# Mutating a minibinder against Methanosarcina lactoylglutathione lyase

The binder covers a face of lactoylglutathione lyase from Methanosarcina that is built mostly from β-strands and edged by loops. It is a 63-residue minibinder with three helices. All structures and binding outcomes here come from computation, not measurement.

Target: MKVKYATIIVEDMDESIKFYTEVMGLEIDSQHNPQPGATITLLKGEGDAMIELIKNTENETGLFSVGMDVEDINTTVKELKSKGARITMEPIPITVGTLAFLEDPNGVKIALIQHH

Starting binder: GNEAEDIILENAIAFLLDRFEKRGGTPESREKFRKAVVAFSDGFTNPSLSLNEQFDKILDSIQ

Predicted structure:
């Protein structure tokens, strides 16, 4: 499987963007306001994986999720279960592919996506 | 298409499911909610509603 993103809930978007761009040397990929009260910034470095920053009023700051691309989600979920992983959502079709969720030992959400 | 829209969609689903899980419920109600979230997911990238408002709307749809 391939690590595609890490999602961080931030308290101050401008301060966080400044850190990742000026200190860490990442670039802004895109910025979004997908819903009222939500601001999202995607940041990229040299690789394909992104940092997603989310400012909203309702969640604690810190690491929220890690996204993974998989080639065969049904086989992958079977293997993870056999190793003792707690699957929080079984593979379900969505518009862009098939999505599943699990949780790591720390409560971090893990998204598994098989793209069409 | 774009990779950004996919990431936003996946995390919107994750937020809604996490919020419902924190409320508790039966296995049946959790499965109903998951299916409803997926059915609503086409609107997550350009909604007029906040995620909290979408949560309440989805919750009402399964009750």

Mutations are always in the binder. Each variant is made from, and compared with, the baseline: the best design so far.

## D6F + S50F

Q: Asp6, in helix 1, rests against target Val96 and His115; loop residue Ser50 grazes target Gln35. Is D6F + S50F predicted to be favourable or unfavourable for binding?

A: Favourable, and it becomes the baseline. Phe6 keeps the same partners, while Phe50 reaches target Pro34 and Ile40. The added nonpolar contact at position 50 plausibly helps.

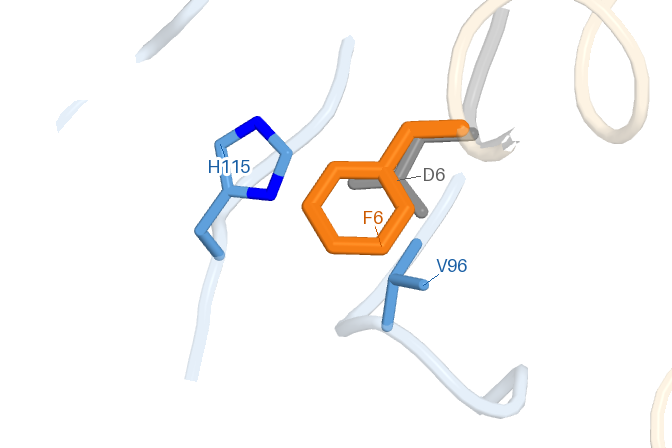
D6F near target Val96 and His115, with the old side chain gray, the new one orange and target residues blue. Throughout, dashed lines are the polar contacts of just the one model drawn; the text follows the consensus of the predictions, so the two can differ.

## N11L + F15H

Q: In helix 1, Asn11 hydrogen-bonds to target Thr7, Glu52 and Ser65, and Phe15 meets target Ile9, Ile54, Asn59 and Phe64. Is N11L + F15H expected to bind worse?

A: Yes, worse. Leu11 touches target Ile40, Glu52 and Ile54, but its side chain cannot hydrogen-bond. His15 bonds to target Asn56 yet loses Ile9 and Asn59. Each probably suits its surroundings less well.

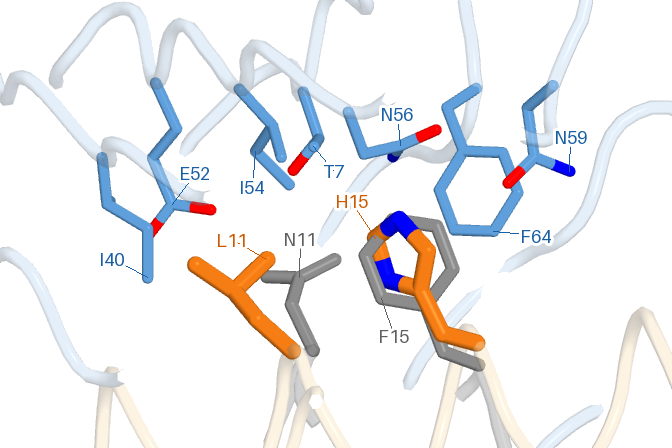
N11L + F15H among target Thr7, Glu52, Ile54, Asn56 and Phe64.

## F6Y + I13L + F33H + S48A

Q: Phe6 contacts target Val96 and His115, and Ile13 lies on target Met89, Ile94, Leu99 and Phe101. Phe33 and Ser48 only brush the target. Would F6Y + I13L + F33H + S48A be predicted to mature affinity?

A: No, it erodes affinity sharply, and no reliable complex emerges. Reshaping position 13 or putting a polar ring in helix 2 could be responsible, but there are no contacts to check.

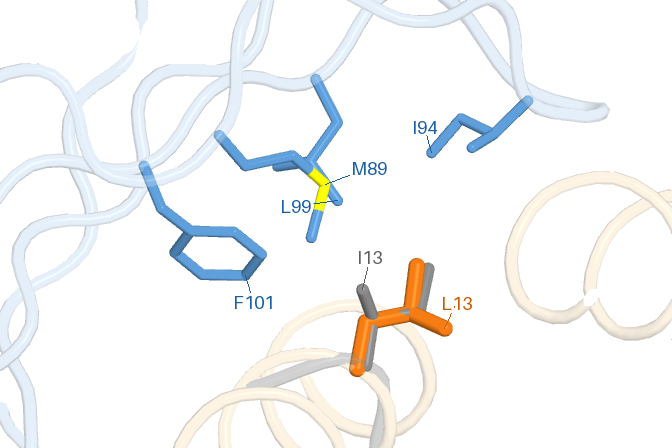
I13L beside target Met89, Ile94, Leu99 and Phe101.

## P47N + Q54E

Q: Loop residue Pro47 skims target His32 and Pro34; Gln54, in helix 3, has no lasting target contact. Would ordering P47N + Q54E give me a better predicted binder?

A: Yes, a better binder, and the new baseline. Neither new residue holds the target, so the effect looks indirect. Elsewhere, binder Phe15 and Asn52 gain contact with target Asn56, and binder Leu17 with target Met89.

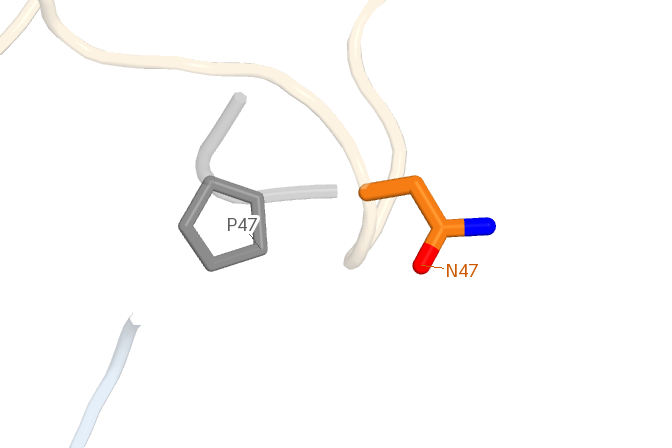
P47N, with the old binder laid onto the new pose and no target residue close enough to draw.

## I7S + I13A + D18I + D42Y

Q: Ile7 nestles against target Tyr5, Leu42, Met50 and Glu52, and Ile13 covers the patch around target Phe101. Asp18 forms a salt bridge with target Lys109; Asp42 grazes target Thr95. What affinity change is expected for I7S + I13A + D18I + D42Y?

A: A large decrease, with no trustworthy pose. Shrinking two hydrophobic side chains while removing a charge pair probably costs too much.

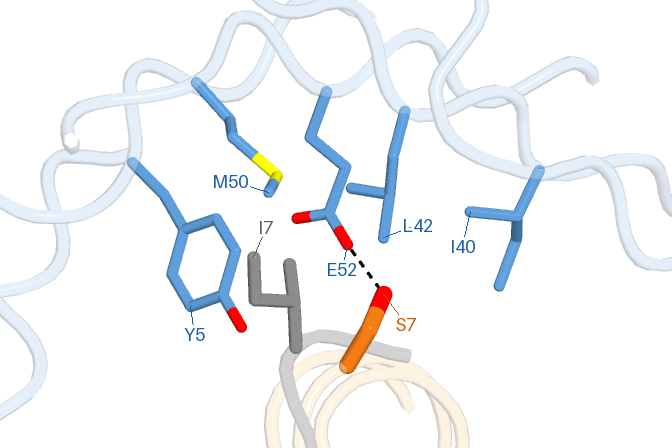
I7S near target Tyr5, Ile40, Leu42, Met50 and Glu52.

## E3I + N11R + R34W + N52H

Q: Glu3 pairs with target Lys4, and Asn11 holds its polar network. Arg34 hydrogen-bonds to the backbone of target Glu90 and Pro91, and Asn52 to target Asn56. Is E3I + N11R + R34W + N52H favourable or unfavourable for predicted binding?

A: Unfavourable. Arg11 gains a salt bridge with target Glu52, but the hydrogen bonds from positions 11, 34 and 52 vanish, as does the Lys4 pairing. The new bridge apparently cannot compensate.

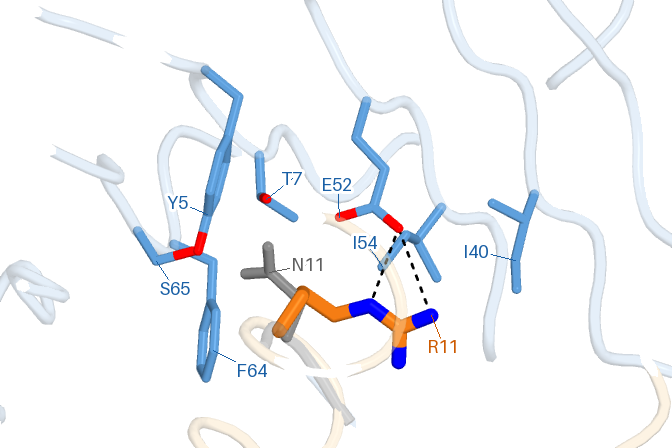
N11R among target Tyr5, Thr7, Glu52 and Ser65.

## F6D + G25P + D42E + L51D

Q: Phe6 leans on target Val96 and His115, and Asp42 brushes target Thr95. Loop residues Gly25 and Leu51 make no consistent target contact. Is F6D + G25P + D42E + L51D predicted to bind worse?

A: No, better, and it becomes the baseline. The restored Asp6 keeps both partners, suggesting that a ring is unnecessary there. Binder Phe50 adds target Thr39, but the contacts do not clearly explain the gain.

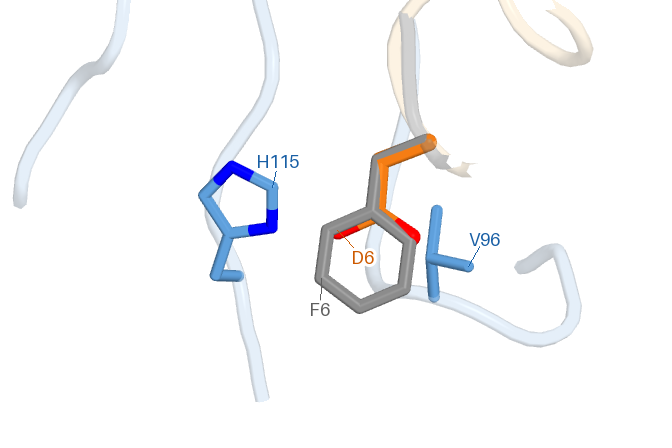
F6D beside target Val96 and His115.

## I7V + L9D

Q: In helix 1, Ile7 touches target Tyr5, Leu42, Met50 and Glu52, and Leu9 touches target Val96. Would I7V + L9D count as affinity-maturing in the model?

A: No, it erodes affinity greatly. Val7 trades its partners for target Ile40, and Asp9 hydrogen-bonds to target Thr95 instead of covering Val96. Lost hydrophobic packing is a likely cause.

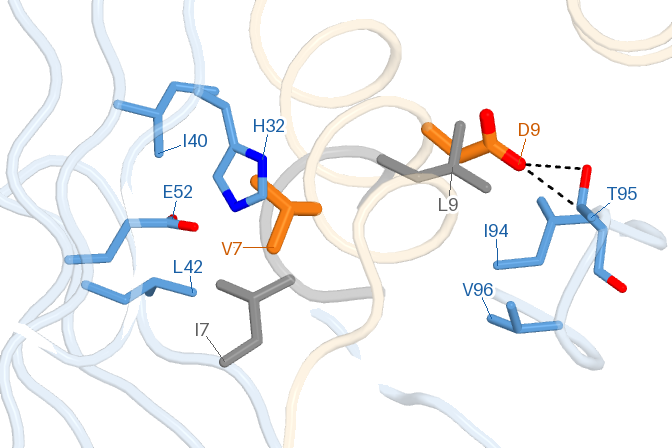
I7V + L9D near target Ile40, Leu42, Glu52, Thr95 and Val96.

## A4N + A14Y + R34V + N52Y

Q: Ala4 touches target Leu42, Ala14 faces target Phe64 and Phe101, Arg34 rests on target Ile92, and Asn52 bonds to target Asn56 and Glu58. Would ordering A4N + A14Y + R34V + N52Y get me a better predicted binder?

A: No, a much worse one. Asn4 adds hydrogen bonds to target Asp29 and Ser30, and Tyr14 reaches target Lys109, but Tyr52 drops the bond to Glu58. Binder Glu3 and Ile7 also lose contacts, so the added bulk may displace helix 1.

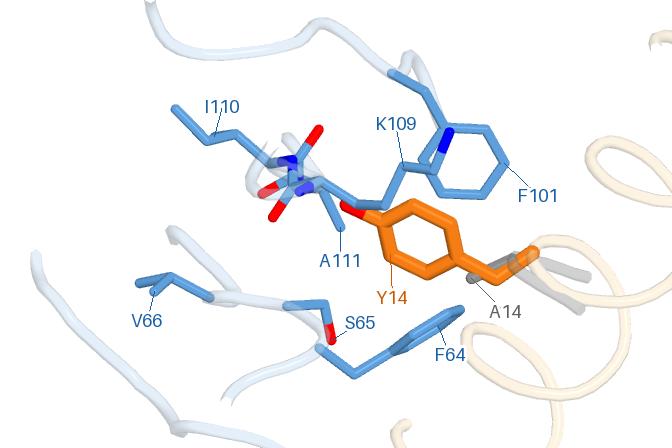
A14Y near target Phe64, Phe101 and Lys109.

## D18Y + V37F

Q: Asp18 pairs with target Lys109, and Val37, in helix 2, sits against target Ile92. What is the expected affinity change for D18Y + V37F?

A: A steep decrease, with the binder no longer reliably placed. Tyrosine cannot supply the negative charge, and phenylalanine may crowd Ile92.

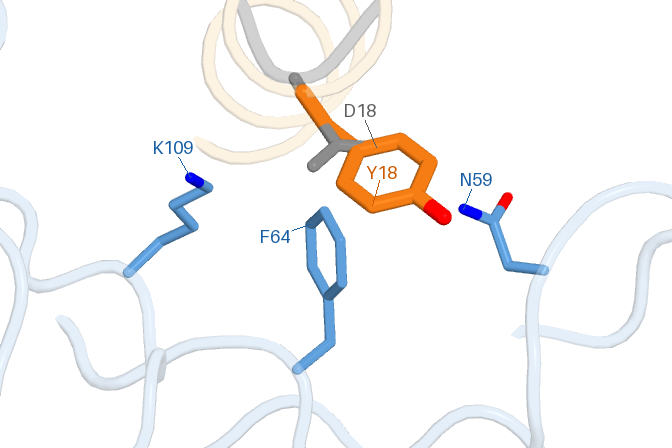
D18Y beside target Asn59, Phe64 and Lys109.

## E3L + R19E + V37T + N52L

Q: Glu3 and Arg19 form salt bridges with target Lys4 and Glu58, respectively. Val37 touches target Ile92, and Asn52 bonds to target Asn56 and Glu58. Is E3L + R19E + V37T + N52L computed to be favourable or unfavourable for binding?

A: Strongly unfavourable, and the pose is uncertain. Both bridges lose the charge they need, and Glu19 may repel target Glu58.

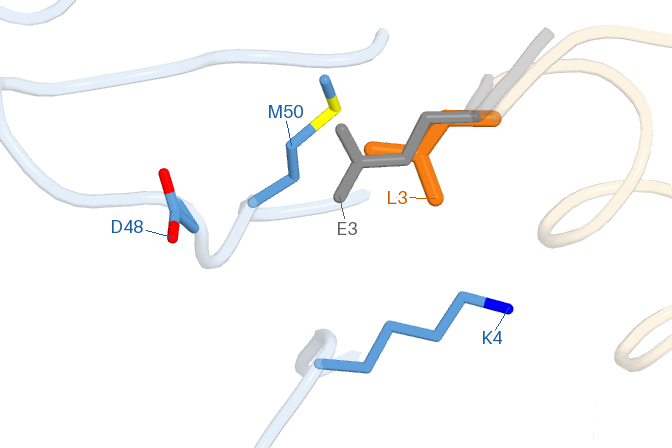
E3L near target Lys4, Asp48 and Met50.

## N11S + I13A + R34K + F50T

Q: Asn11 bonds to target Tyr5, Thr7, Glu52 and Ser65, and Ile13 covers its nonpolar patch. Arg34 touches target Ile92; Phe50 lies on target Thr39, Ile40 and Ile54. Is N11S + I13A + R34K + F50T expected to bind worse?

A: Yes, worse. Ser11 keeps only target Glu52, Ala13 keeps only target Phe101, and Thr50 merely skims the surface. Lys34 retains Ile92. The smaller side chains probably leave the interface underfilled.

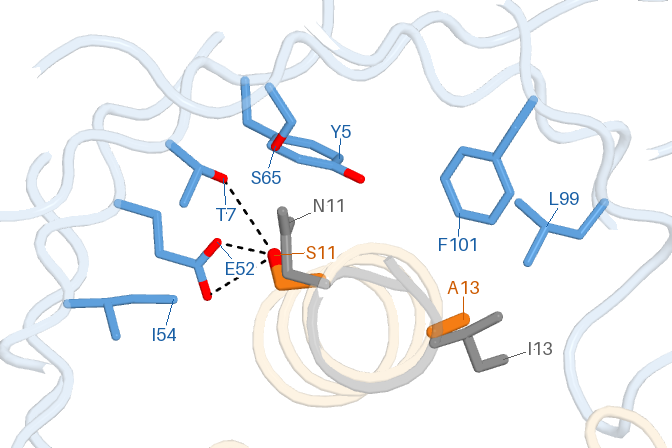
N11S + I13A among target Tyr5, Thr7, Glu52, Ser65, Leu99 and Phe101.

## A14Q + S48A

Q: Ala14 sits against target Phe64 and Phe101, and Ser48 makes a backbone hydrogen bond with target His32. Would A14Q + S48A mature predicted affinity?

A: No, it erodes affinity. Gln14 extends to target Lys109, Ala48 loses its bond, and binder Asn11 loses target Tyr5. As with tyrosine, a larger residue at position 14 may nudge the helix.

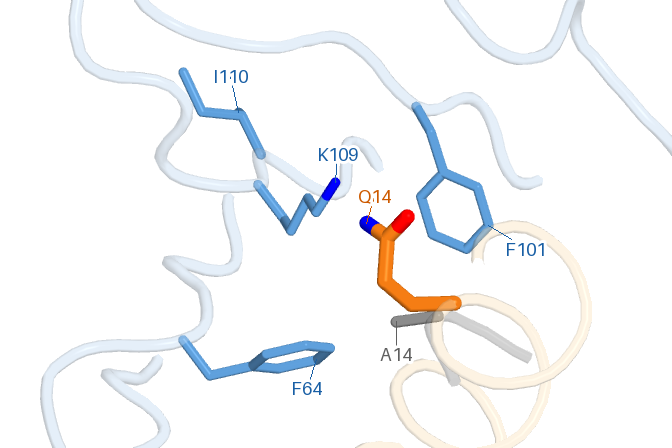
A14Q near target Phe64, Phe101, Lys109 and Ile110.

## E10G + R19Q

Q: Glu10 hydrogen-bonds to target Tyr5 and touches target Leu99 and Ile113; Arg19 pairs with target Glu58. Would ordering E10G + R19Q give me a better binder, by prediction?

A: No, a far worse binder, without a dependable pose. Glycine removes the side chain and may weaken helix 1, while glutamine cannot form the salt bridge.

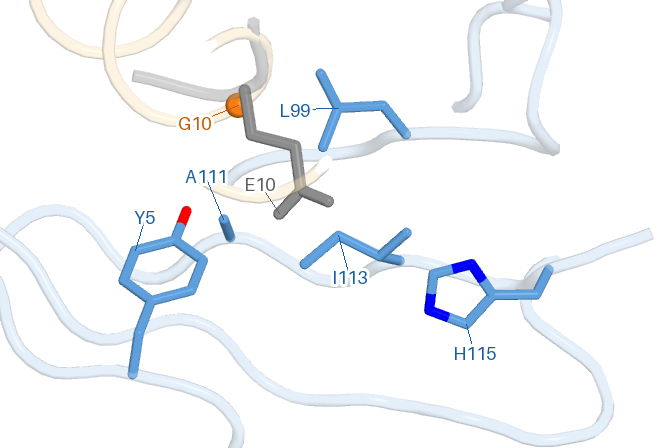
E10G beside target Tyr5, Leu99 and Ile113.

## L17R + T45L + L49H + N52E

Q: Leu17 lies on target Met89 and Phe101. Loop residues Thr45 and Leu49 graze target His32 and Asn33, and Asn52 bonds to target Asn56 and Glu58. What affinity change is expected for L17R + T45L + L49H + N52E?

A: A large decrease. Arg17 bonds to the backbone of target Thr88 but leaves Phe101, Leu45 reaches target Thr95, and His49 stays peripheral. Binder Glu52 loses both hydrogen bonds and probably repels nearby target Glu58.

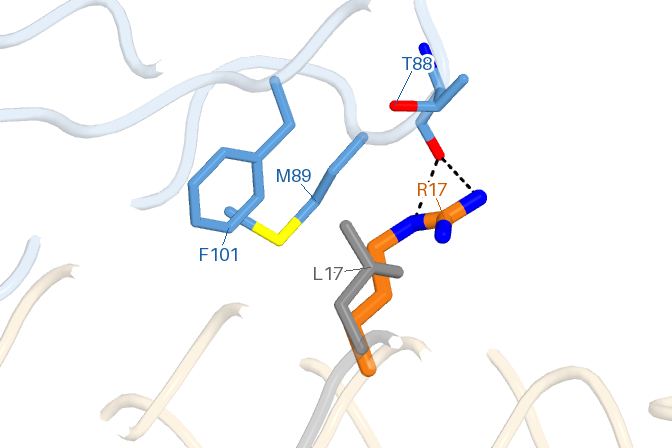
L17R near target Thr88, Met89 and Phe101.

## I13T + F15M + D18E + V38M

Q: Ile13 covers target Met89, Ile94, Leu99 and Phe101; Phe15 covers target Ile9, Ile54, Asn56 and Phe64. Asp18 pairs with target Lys109, and Val38 brushes target Ile92 and Pro93. Is I13T + F15M + D18E + V38M favourable or unfavourable for modelled binding?

A: Very unfavourable. Glu18 keeps the bridge and Met38 settles on target Pro93 and Ile94. However, Thr13 loses Met89 and Ile94, and Met15 loses Ile9 and Asn56, which likely outweighs the gains.

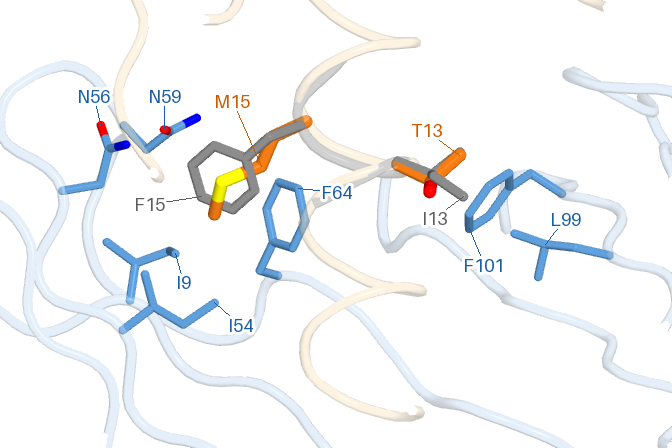
F15M + I13T among target Ile9, Ile54, Phe64, Leu99 and Phe101.

## The final design

The best design carries G25P + D42E + P47N + S50F + L51D + Q54E, with position 6 back to aspartate. It is predicted to bind far better than the start, with a confidently modelled interface.

Final binder: GNEAEDIILENAIAFLLDRFEKRGPTPESREKFRKAVVAFSEGFTNNSLFDNEEFDKILDSIQ

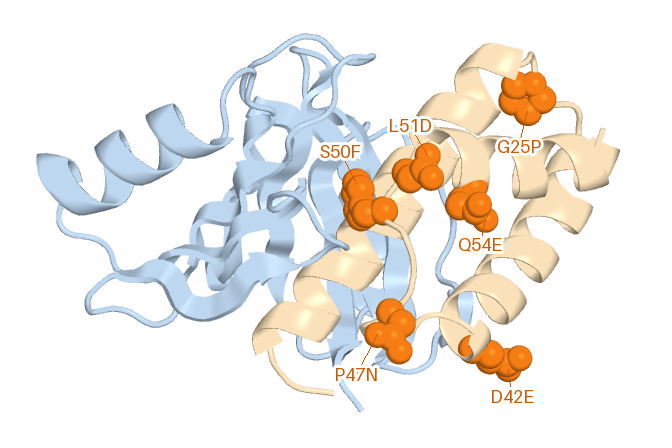
The final complex, with the target pale blue, the binder pale orange and side chains that differ from the start as orange spheres.

## What this target wants

Every variant combines mutations, so single-position preferences are inferences. Helix 1 carries most of the interface. The predictions favor substantial hydrophobic side chains at binder Ile7, Leu9, Ile13, Phe15 and Leu17, with a small Ala14 facing target Phe64 and Phe101. Loop residue Phe50 extends this coverage to target Ile40.

They also favor matched polar groups: binder Asn11 for target Tyr5, Thr7, Glu52 and Ser65, binder Glu10 for target Tyr5, and binder Asn52 for target Asn56 and Glu58. Acids at positions 3 and 18 suit target Lys4 and Lys109, and binder Arg19 suits target Glu58.

The predictions argue against shrinking the hydrophobic side chains or making them polar, enlarging position 14, replacing Asn11, and placing acids near target Glu58. Apart from position 50, the retained mutations lie at the fringe of the interface or outside it.